# Fitting a minibinder to the exposed strands of a PqqD family chaperone

Exposed β-strands pose a mixed chemical problem: their backbone offers hydrogen bonds with strict geometry, while their side chains form an uneven surface of aromatic, aliphatic and polar groups. An 81-residue minibinder faced such a site on an HPr-rel-A system PqqD family peptide chaperone from Chromatiales.

Target sequence: MNSGTHRWSVLPDTVLHWYCADDETLVYYEQAGTTHLLTATSAEALRFLEYNEANIGELVAVVSQTLTLDVDGDDEFFFLMEALVEQLQKLGLIEACAH

Starting binder: DSLERIFRAYLFIAANKFDGEDISKFKLEIFDDADNITFKISEFSGADTLEEAFDIIVEEIMKYRKEKNKEGYSFRLRKID

Backbone model:
Amino acid sequence: MNSGTHRWSVLPDTVLHWYCADDETLVYYEQAGTTHLLTATSAEALRFLEYNEANIGELVAVVSQTLTLDVDGDDEFFFLMEALVEQLQKLGLIEACAH
Amino acid sequence: DSLERIFRAYLFIAANKFDGEDISKFKLEIFDDADNITFKISEFSGADTLEEAFDIIVEEIMKYRKEKNKEGYSFRLRKID
Repeated sequence: MNSGTHRWSVLPDTVLHWYCADDETLVYYEQAGTTHLLTATSAEALRFLEYNEANIGELVAVVSQTLTLDVDGDDEFFFLMEALVEQLQKLGLIEACAH
Repeated sequence: DSLERIFRAYLFIAANKFDGEDISKFKLEIFDDADNITFKISEFSGADTLEEAFDIIVEEIMKYRKEKNKEGYSFRLRKID
């Protein structure tokens, strides 16, 4: 199963409360009772997935544009995004969508 | 400092679900996708309120983040069974 080809989104019954300061973002997942300190990259990915469905490539494009990052030809950022998505899934925040 | 203030406000919101119970009855779980770190709030001597316990916890989380160079940490308060 290749995480780069799967499309991801926030689980349907998730209520997130967002707080931001500087480069740091804190999100409270009301249903799970968990609090997450997210980097700017993780936070922007999760914000996009809150209202959209996306694969890794789409997340790389959206997040890098939003954060004004130069990721042209940067496989390292793609791997970073894959790791972030896997982490968000293990935290119960996102799930793979049926194709 | 700004993150600390946001974190406190957030934890007050989360803690309201415990209806003002004694903080000695709770433990804090700190975790990421690979590890689970658990300690009781009462083990932070000097904390008389949930807010004071959170001050100590926030400082430890920020130290852990800096030292481990990991992205993101998660935590939750759980009643001690």

All structures came from modelling, and binding effects were predicted from those interfaces rather than measured. Each mutant was built from, and compared with, the best design so far, called the reference. Swapped residues always belong to the binder.

## 1. Phe7→Gln and Glu71→Met

With Phe7→Gln in helix 1 and Glu71→Met in a loop, the binder ranked far better and became the reference. Gln7 rested against target Leu26, as the phenylalanine had. Glu71 had packed against target Thr39, whereas Met71 only grazed that region. These contacts did not explain the gain, and neither swap could be credited alone.

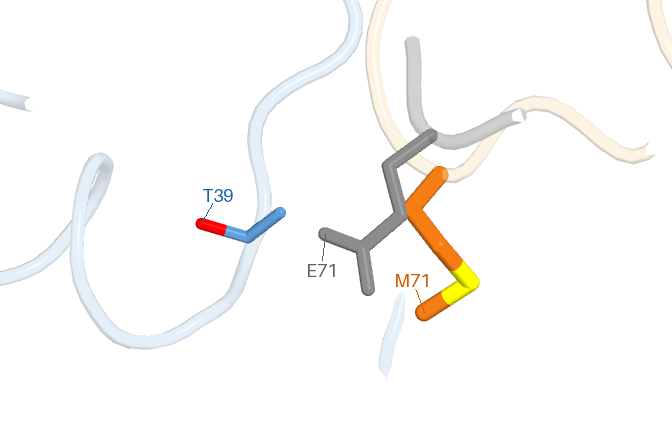
Glu71→Met near target Thr39, with the old binder overlaid on the new pose; close-ups show old side chains in gray, new ones in orange and target residues in blue. The close-ups each come from a single predicted structure, whose polar contacts are dashed; the discussion ignores those that don't recur across predictions.

## 2. Tyr73→Phe

Computed binding fell sharply with Tyr73→Phe in strand 3. Both residues packed against target Leu37 and paired with its backbone, although binder Phe31 lost touch with target Thr34. Nothing local accounted for such a cost from removing a hydroxyl.

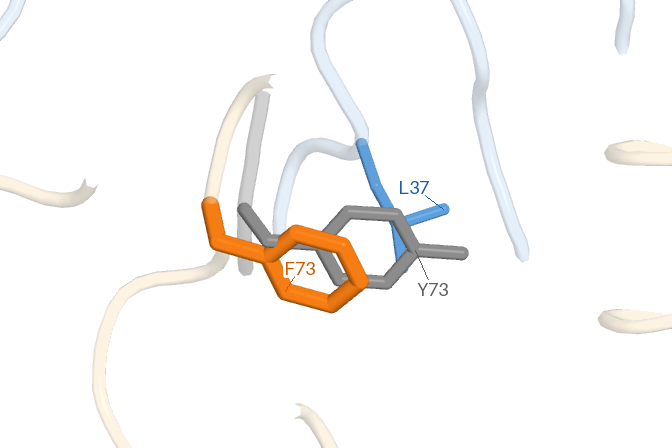
Tyr73→Phe beside target Leu37.

## 3. Ser2→Met, Arg5→Glu and Arg65→Ile

Ser2→Met and Arg5→Glu in helix 1, with Arg65→Ile in helix 2, were strongly disfavored by the calculation. Ser2 and Arg5 had made little or no contact, but Arg65 had formed a salt bridge with target Glu24. Shedding positive charge near an acidic patch may have hurt, though the mutant could not be placed reliably.

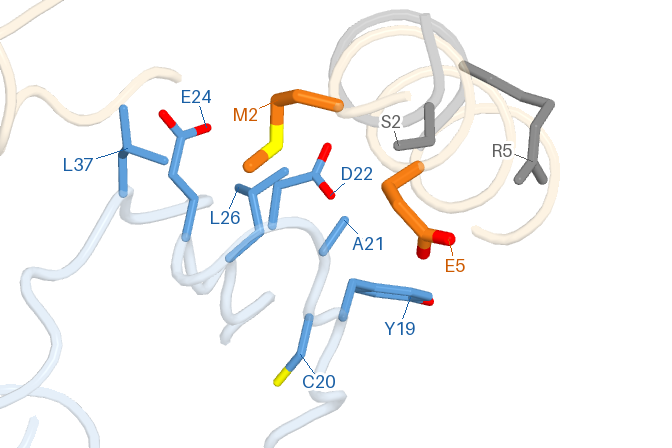
Ser2→Met and Arg5→Glu, with target Tyr19, Ala21, Asp22 and Glu24.

## 4. Ile13→Val and Arg76→Ile

Combining Ile13→Val in helix 1 with Arg76→Ile in strand 3 was predicted to be very damaging. The original residues had lain against target Tyr28 and Thr34, respectively. Shorter side chains might have fallen out of reach, but the mutant's position was too uncertain to tell.

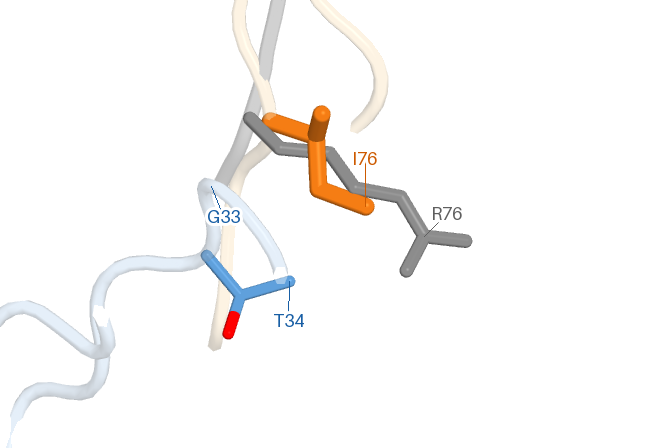
Arg76→Ile near target Gly33 and Thr34.

## 5. Tyr10→Ala

Tyr10→Ala in helix 1 ranked better and was carried forward. The tyrosine had packed against target Tyr28 and Thr35 and hydrogen-bonded to the backbone of target His17. Ala10 instead met target Tyr19, as did binder Ala9, while binder Ile6 reached target Ala21. Removing the ring plausibly let the helix settle more snugly onto the strands.

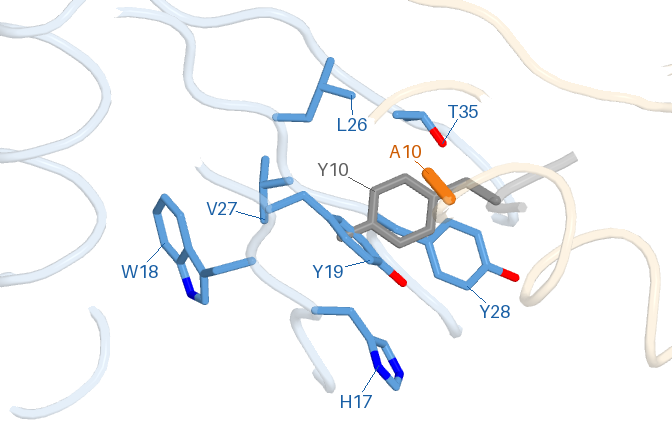
Tyr10→Ala among target His17, Tyr19, Tyr28 and Thr35.

## 6. Gln7→Asn

The calculation strongly disfavored Gln7→Asn in helix 1. Asn7 still touched target Leu26, while binder Phe31 slipped off target Thr34. Asparagine suits helices less well than glutamine, a possible reason for a drop that the contacts left largely unexplained.

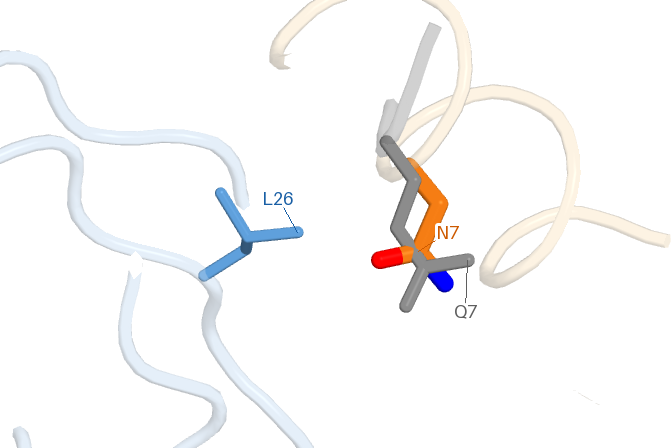
Gln7→Asn beside target Leu26.

## 7. Ile13→Leu, Ala14→Glu and Arg65→Lys

Computed binding went up with Ile13→Leu and Ala14→Glu in helix 1 plus Arg65→Lys in helix 2, making this the reference. Leu13 kept target Tyr28 and added target His17. Where Ala14 had simply packed, Glu14 also hydrogen-bonded to target Tyr28, whose hydroxyl suits a carboxylate, and reached target Gly33. Lys65 lay against target Leu37, giving up the salt bridge to target Glu24. That bridge was evidently dispensable here, though no swap's contribution was isolated.

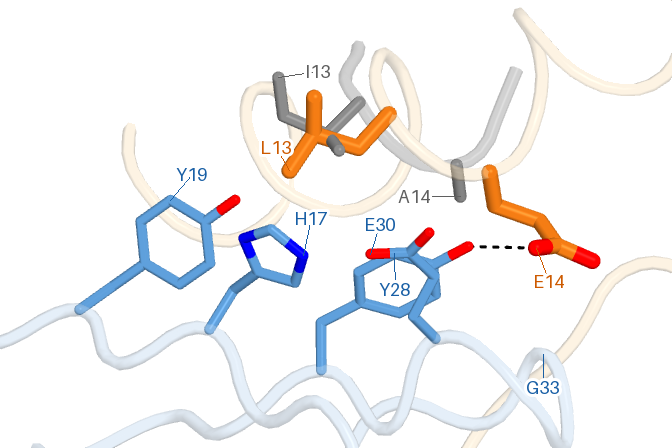
Ile13→Leu and Ala14→Glu around target His17, Tyr28 and Gly33.

## 8. Arg5→Asn, Glu14→Ala and Ser74→Phe

The mutant carrying Arg5→Asn and Glu14→Ala in helix 1 and Ser74→Phe in strand 3 ranked far worse. Arg5 had only brushed target Ala21, but Glu14 and Ser74 had hydrogen-bonded to target Tyr28 and His36, respectively. Neither replacement could make those side-chain bonds, a plausible cause that remained unconfirmed without a dependable model.

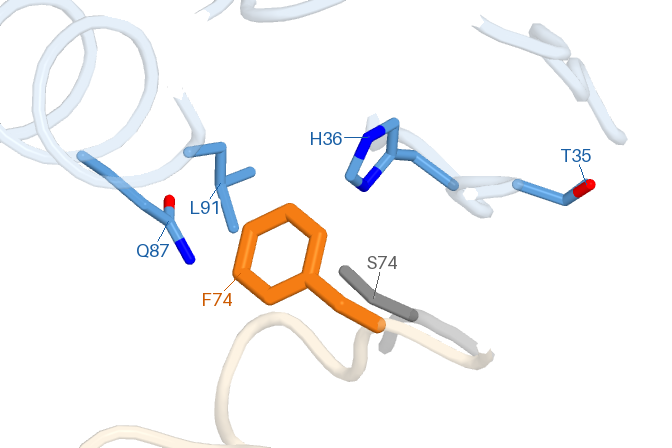
Ser74→Phe overlaid on the reference pose, with target Thr35, His36, Gln87 and Leu91.

## 9. Leu3→Ile and Phe31→Gly

A steep fall in computed binding followed Leu3→Ile in helix 1 and Phe31→Gly in strand 1. Position 3 moved from target Glu24 to Leu26, position 31 lost its faint contact with target Thr34 and Leu91, and binder Ala10 left target Tyr19. Glycine may also have loosened the binder's own sheet.

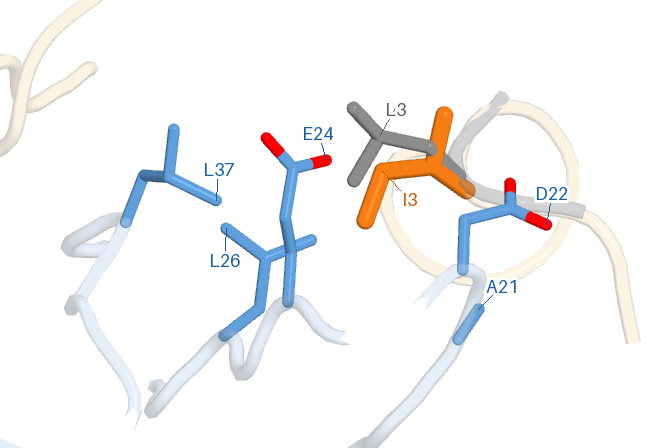
Leu3→Ile near target Glu24 and Leu26.

## 10. Glu14→Asp, Lys65→Tyr and Arg76→Lys

Together, Glu14→Asp in helix 1, Lys65→Tyr in helix 2 and Arg76→Lys in strand 3 ranked worse. The shorter Asp14 kept its bond to target Tyr28 but missed Gly33. Tyr65 and Lys76 retained the old packing and added hydrogen bonds to target Glu24 and the target Ala32 backbone, respectively. Exposed hydrogen bonds compete with water, so these may have offered little.

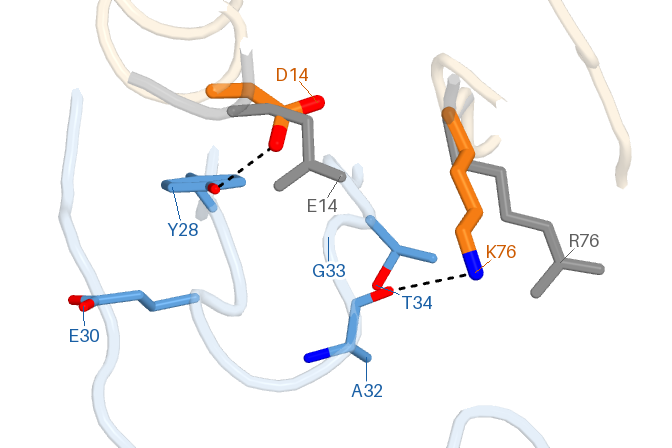
Glu14→Asp and Arg76→Lys, with target Tyr28, Ala32, Gly33 and Thr34.

## 11. Ala9→Leu

Ala9→Leu in helix 1 was predicted to be highly damaging. Leucine touched target Tyr19 as alanine had, but neighboring binder Ala10 lost that ring. The bulkier side chain probably propped the helix away.

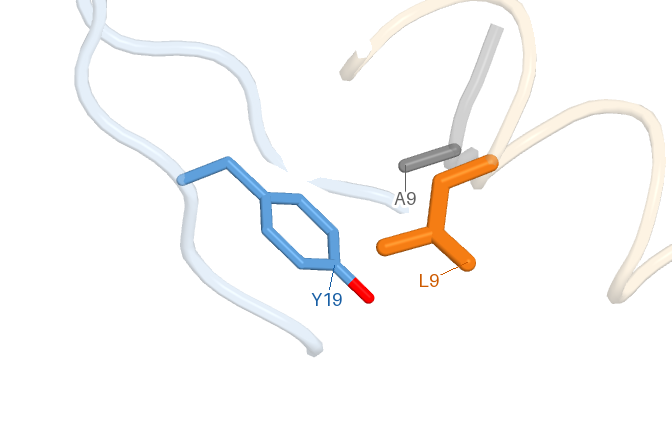
Ala9→Leu against target Tyr19.

## 12. Leu3→Ala, Phe31→His and Lys65→Arg

Leu3→Ala, Phe31→His and Lys65→Arg, spanning helix 1, strand 1 and helix 2, sent computed binding far down. Leu3 had packed against target Glu24 and Lys65 against target Leu37, while Phe31 had been marginal. No trustworthy arrangement emerged, leaving the loss of hydrophobic bulk at positions 3 and 31 as only a suspect.

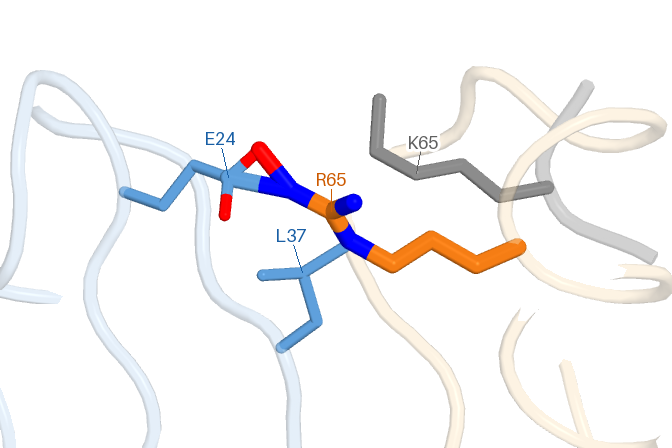
Lys65→Arg near target Glu24 and Leu37.

## 13. Arg5→Trp, Ile6→Tyr and Lys17→Tyr

Putting Arg5→Trp, Ile6→Tyr and Lys17→Tyr into helix 1 was heavily disfavored by the calculation. The binder shifted. Formerly peripheral position 5 spread across target Tyr19, Ala21, Glu24, Leu26 and Leu37, while Tyr6 lost the isoleucine's hold on that patch. Tyr17 traded a hydrogen bond to the target Glu30 backbone for bonds to target Gly33 and Thr35. Binder Leu3, Gln7 and Ala9 also lost their contacts, suggesting that the rings had displaced a better fit.

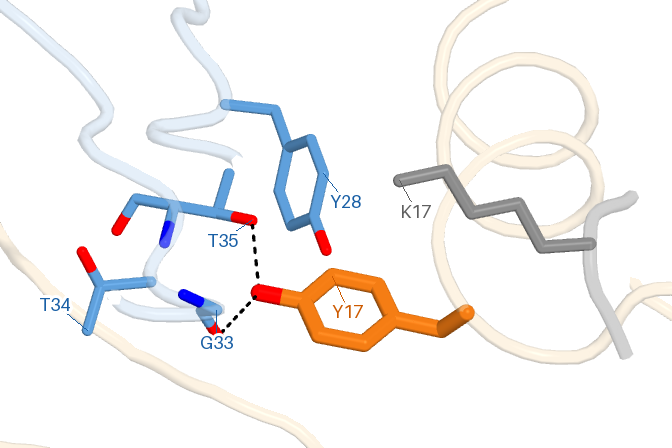
Lys17→Tyr near target Tyr28, Gly33 and Thr35, with the old binder overlaid on the new pose.

## 14. Asp33→Met

The loop swap Asp33→Met ranked far worse. Aspartate had skimmed target Gln87 and Lys90, whereas methionine packed against target Leu38 and Leu91, and binder Lys70 and Met71 gained backbone bonds to target Thr39. However, binder Leu13, Lys17 and Tyr73 lost contacts with target His17, Glu30 and Leu37, respectively. The new hydrophobic contact apparently came at the expense of established ones.

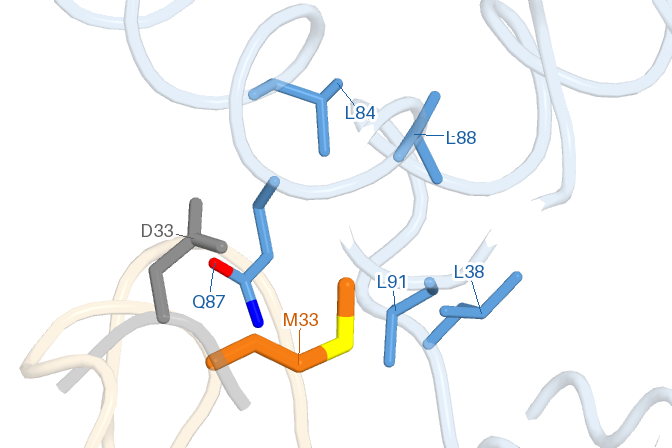
Asp33→Met near target Leu38, Gln87 and Leu91, with the old binder overlaid on the new pose.

## 15. Leu3→Phe

Computed binding dropped substantially with Leu3→Phe in helix 1. The ring kept leucine's contact with target Glu24 and extended to target Leu26 and Leu37. Crowding was possible, but the contacts showed no clear cause.

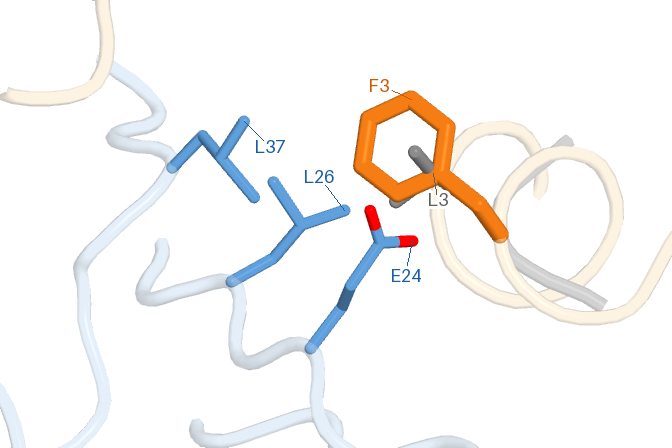
Leu3→Phe among target Glu24, Leu26 and Leu37.

## 16. Ile6→Asn and Tyr73→Phe

Ile6→Asn in helix 1 with Tyr73→Phe in strand 3 was predicted to be tolerated, ranking about level with the reference, which stayed. Asn6 kept target Tyr19 but lost Ala21 and Leu26, and binder Ala10 moved from target Tyr19 to Tyr28. Phe73 preserved the packing and backbone pairing with target Leu37. Given mutant 2, the cost of Tyr73→Phe seemed to depend on the surrounding sequence.

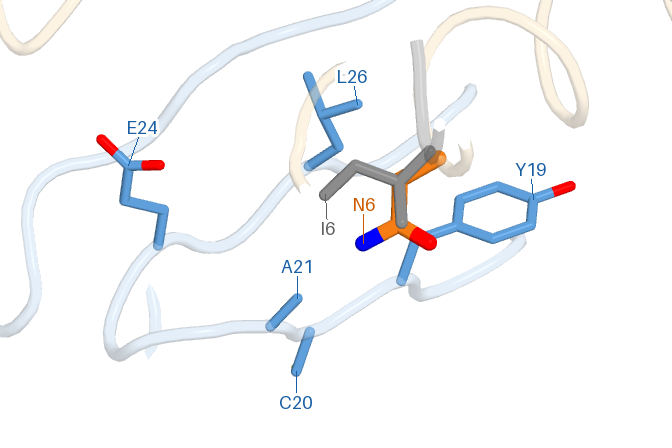
Ile6→Asn beside target Tyr19, Ala21 and Leu26.

## 17. Ser2→Met and Lys17→Ser

The helix 1 swaps Ser2→Met and Lys17→Ser ranked far worse. In the reference, Ser2 hydrogen-bonded to target Asp22 and Lys17 to the target Glu30 backbone. Methionine lacks a hydroxyl and serine lacks lysine's reach, so both bonds may have gone, although the modelled placement was unreliable.

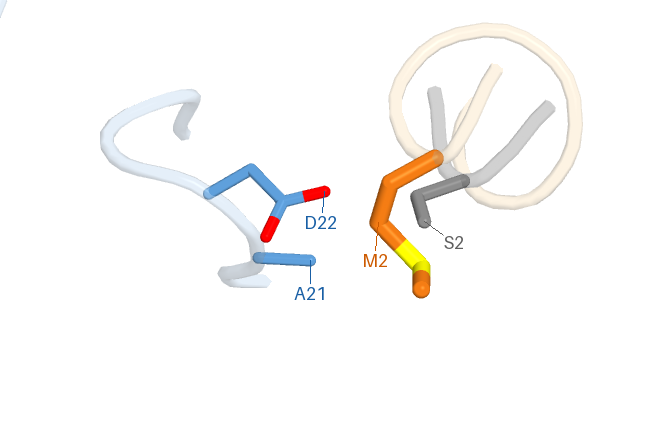
Ser2→Met near target Ala21 and Asp22.

## What this target wanted

Mutant 7 was the best overall, ranking far better than the start with a confidently predicted interface. It carried Phe7→Gln, Tyr10→Ala, Ile13→Leu, Ala14→Glu, Arg65→Lys and Glu71→Met.

Final binder: DSLERIQRAALFLEANKFDGEDISKFKLEIFDDADNITFKISEFSGADTLEEAFDIIVEEIMKYKKEKNKMGYSFRLRKID

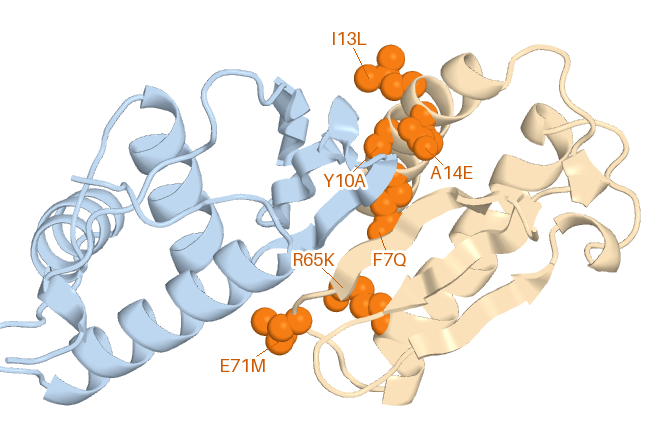
The final complex, with the target in pale blue, the binder in pale orange and side chains that differ from the start as orange spheres.

The predictions favored a close-lying helix beside a paired strand. In helix 1, that meant small alanines at 9 and 10 against target Tyr19, Leu3 by target Glu24, and Gln7 over target Leu26. Ile6 covered target Tyr19, Ala21 and Leu26, though asparagine was tolerated in one combination. Aliphatic Leu13 and acidic Glu14 engaged target Tyr28, with hydrogen-bond donors Ser2 and Lys17 on either side reaching target Asp22 and Glu30.

In strand 3, binder Tyr73 and Phe75 paired with the backbone of target Leu37 and Thr35, small polar Ser74 bonded to target His36, and long Arg76 lay against target Thr34. Binder Lys65 also covered target Leu37.

The calculations argued against extra bulk at binder positions 3, 9 and 10, asparagine at 7 and methionine at 33, and less conclusively against phenylalanine at 73 or replacing Phe31. Overall, they favored preserving the fit of helix and strand over adding contacts.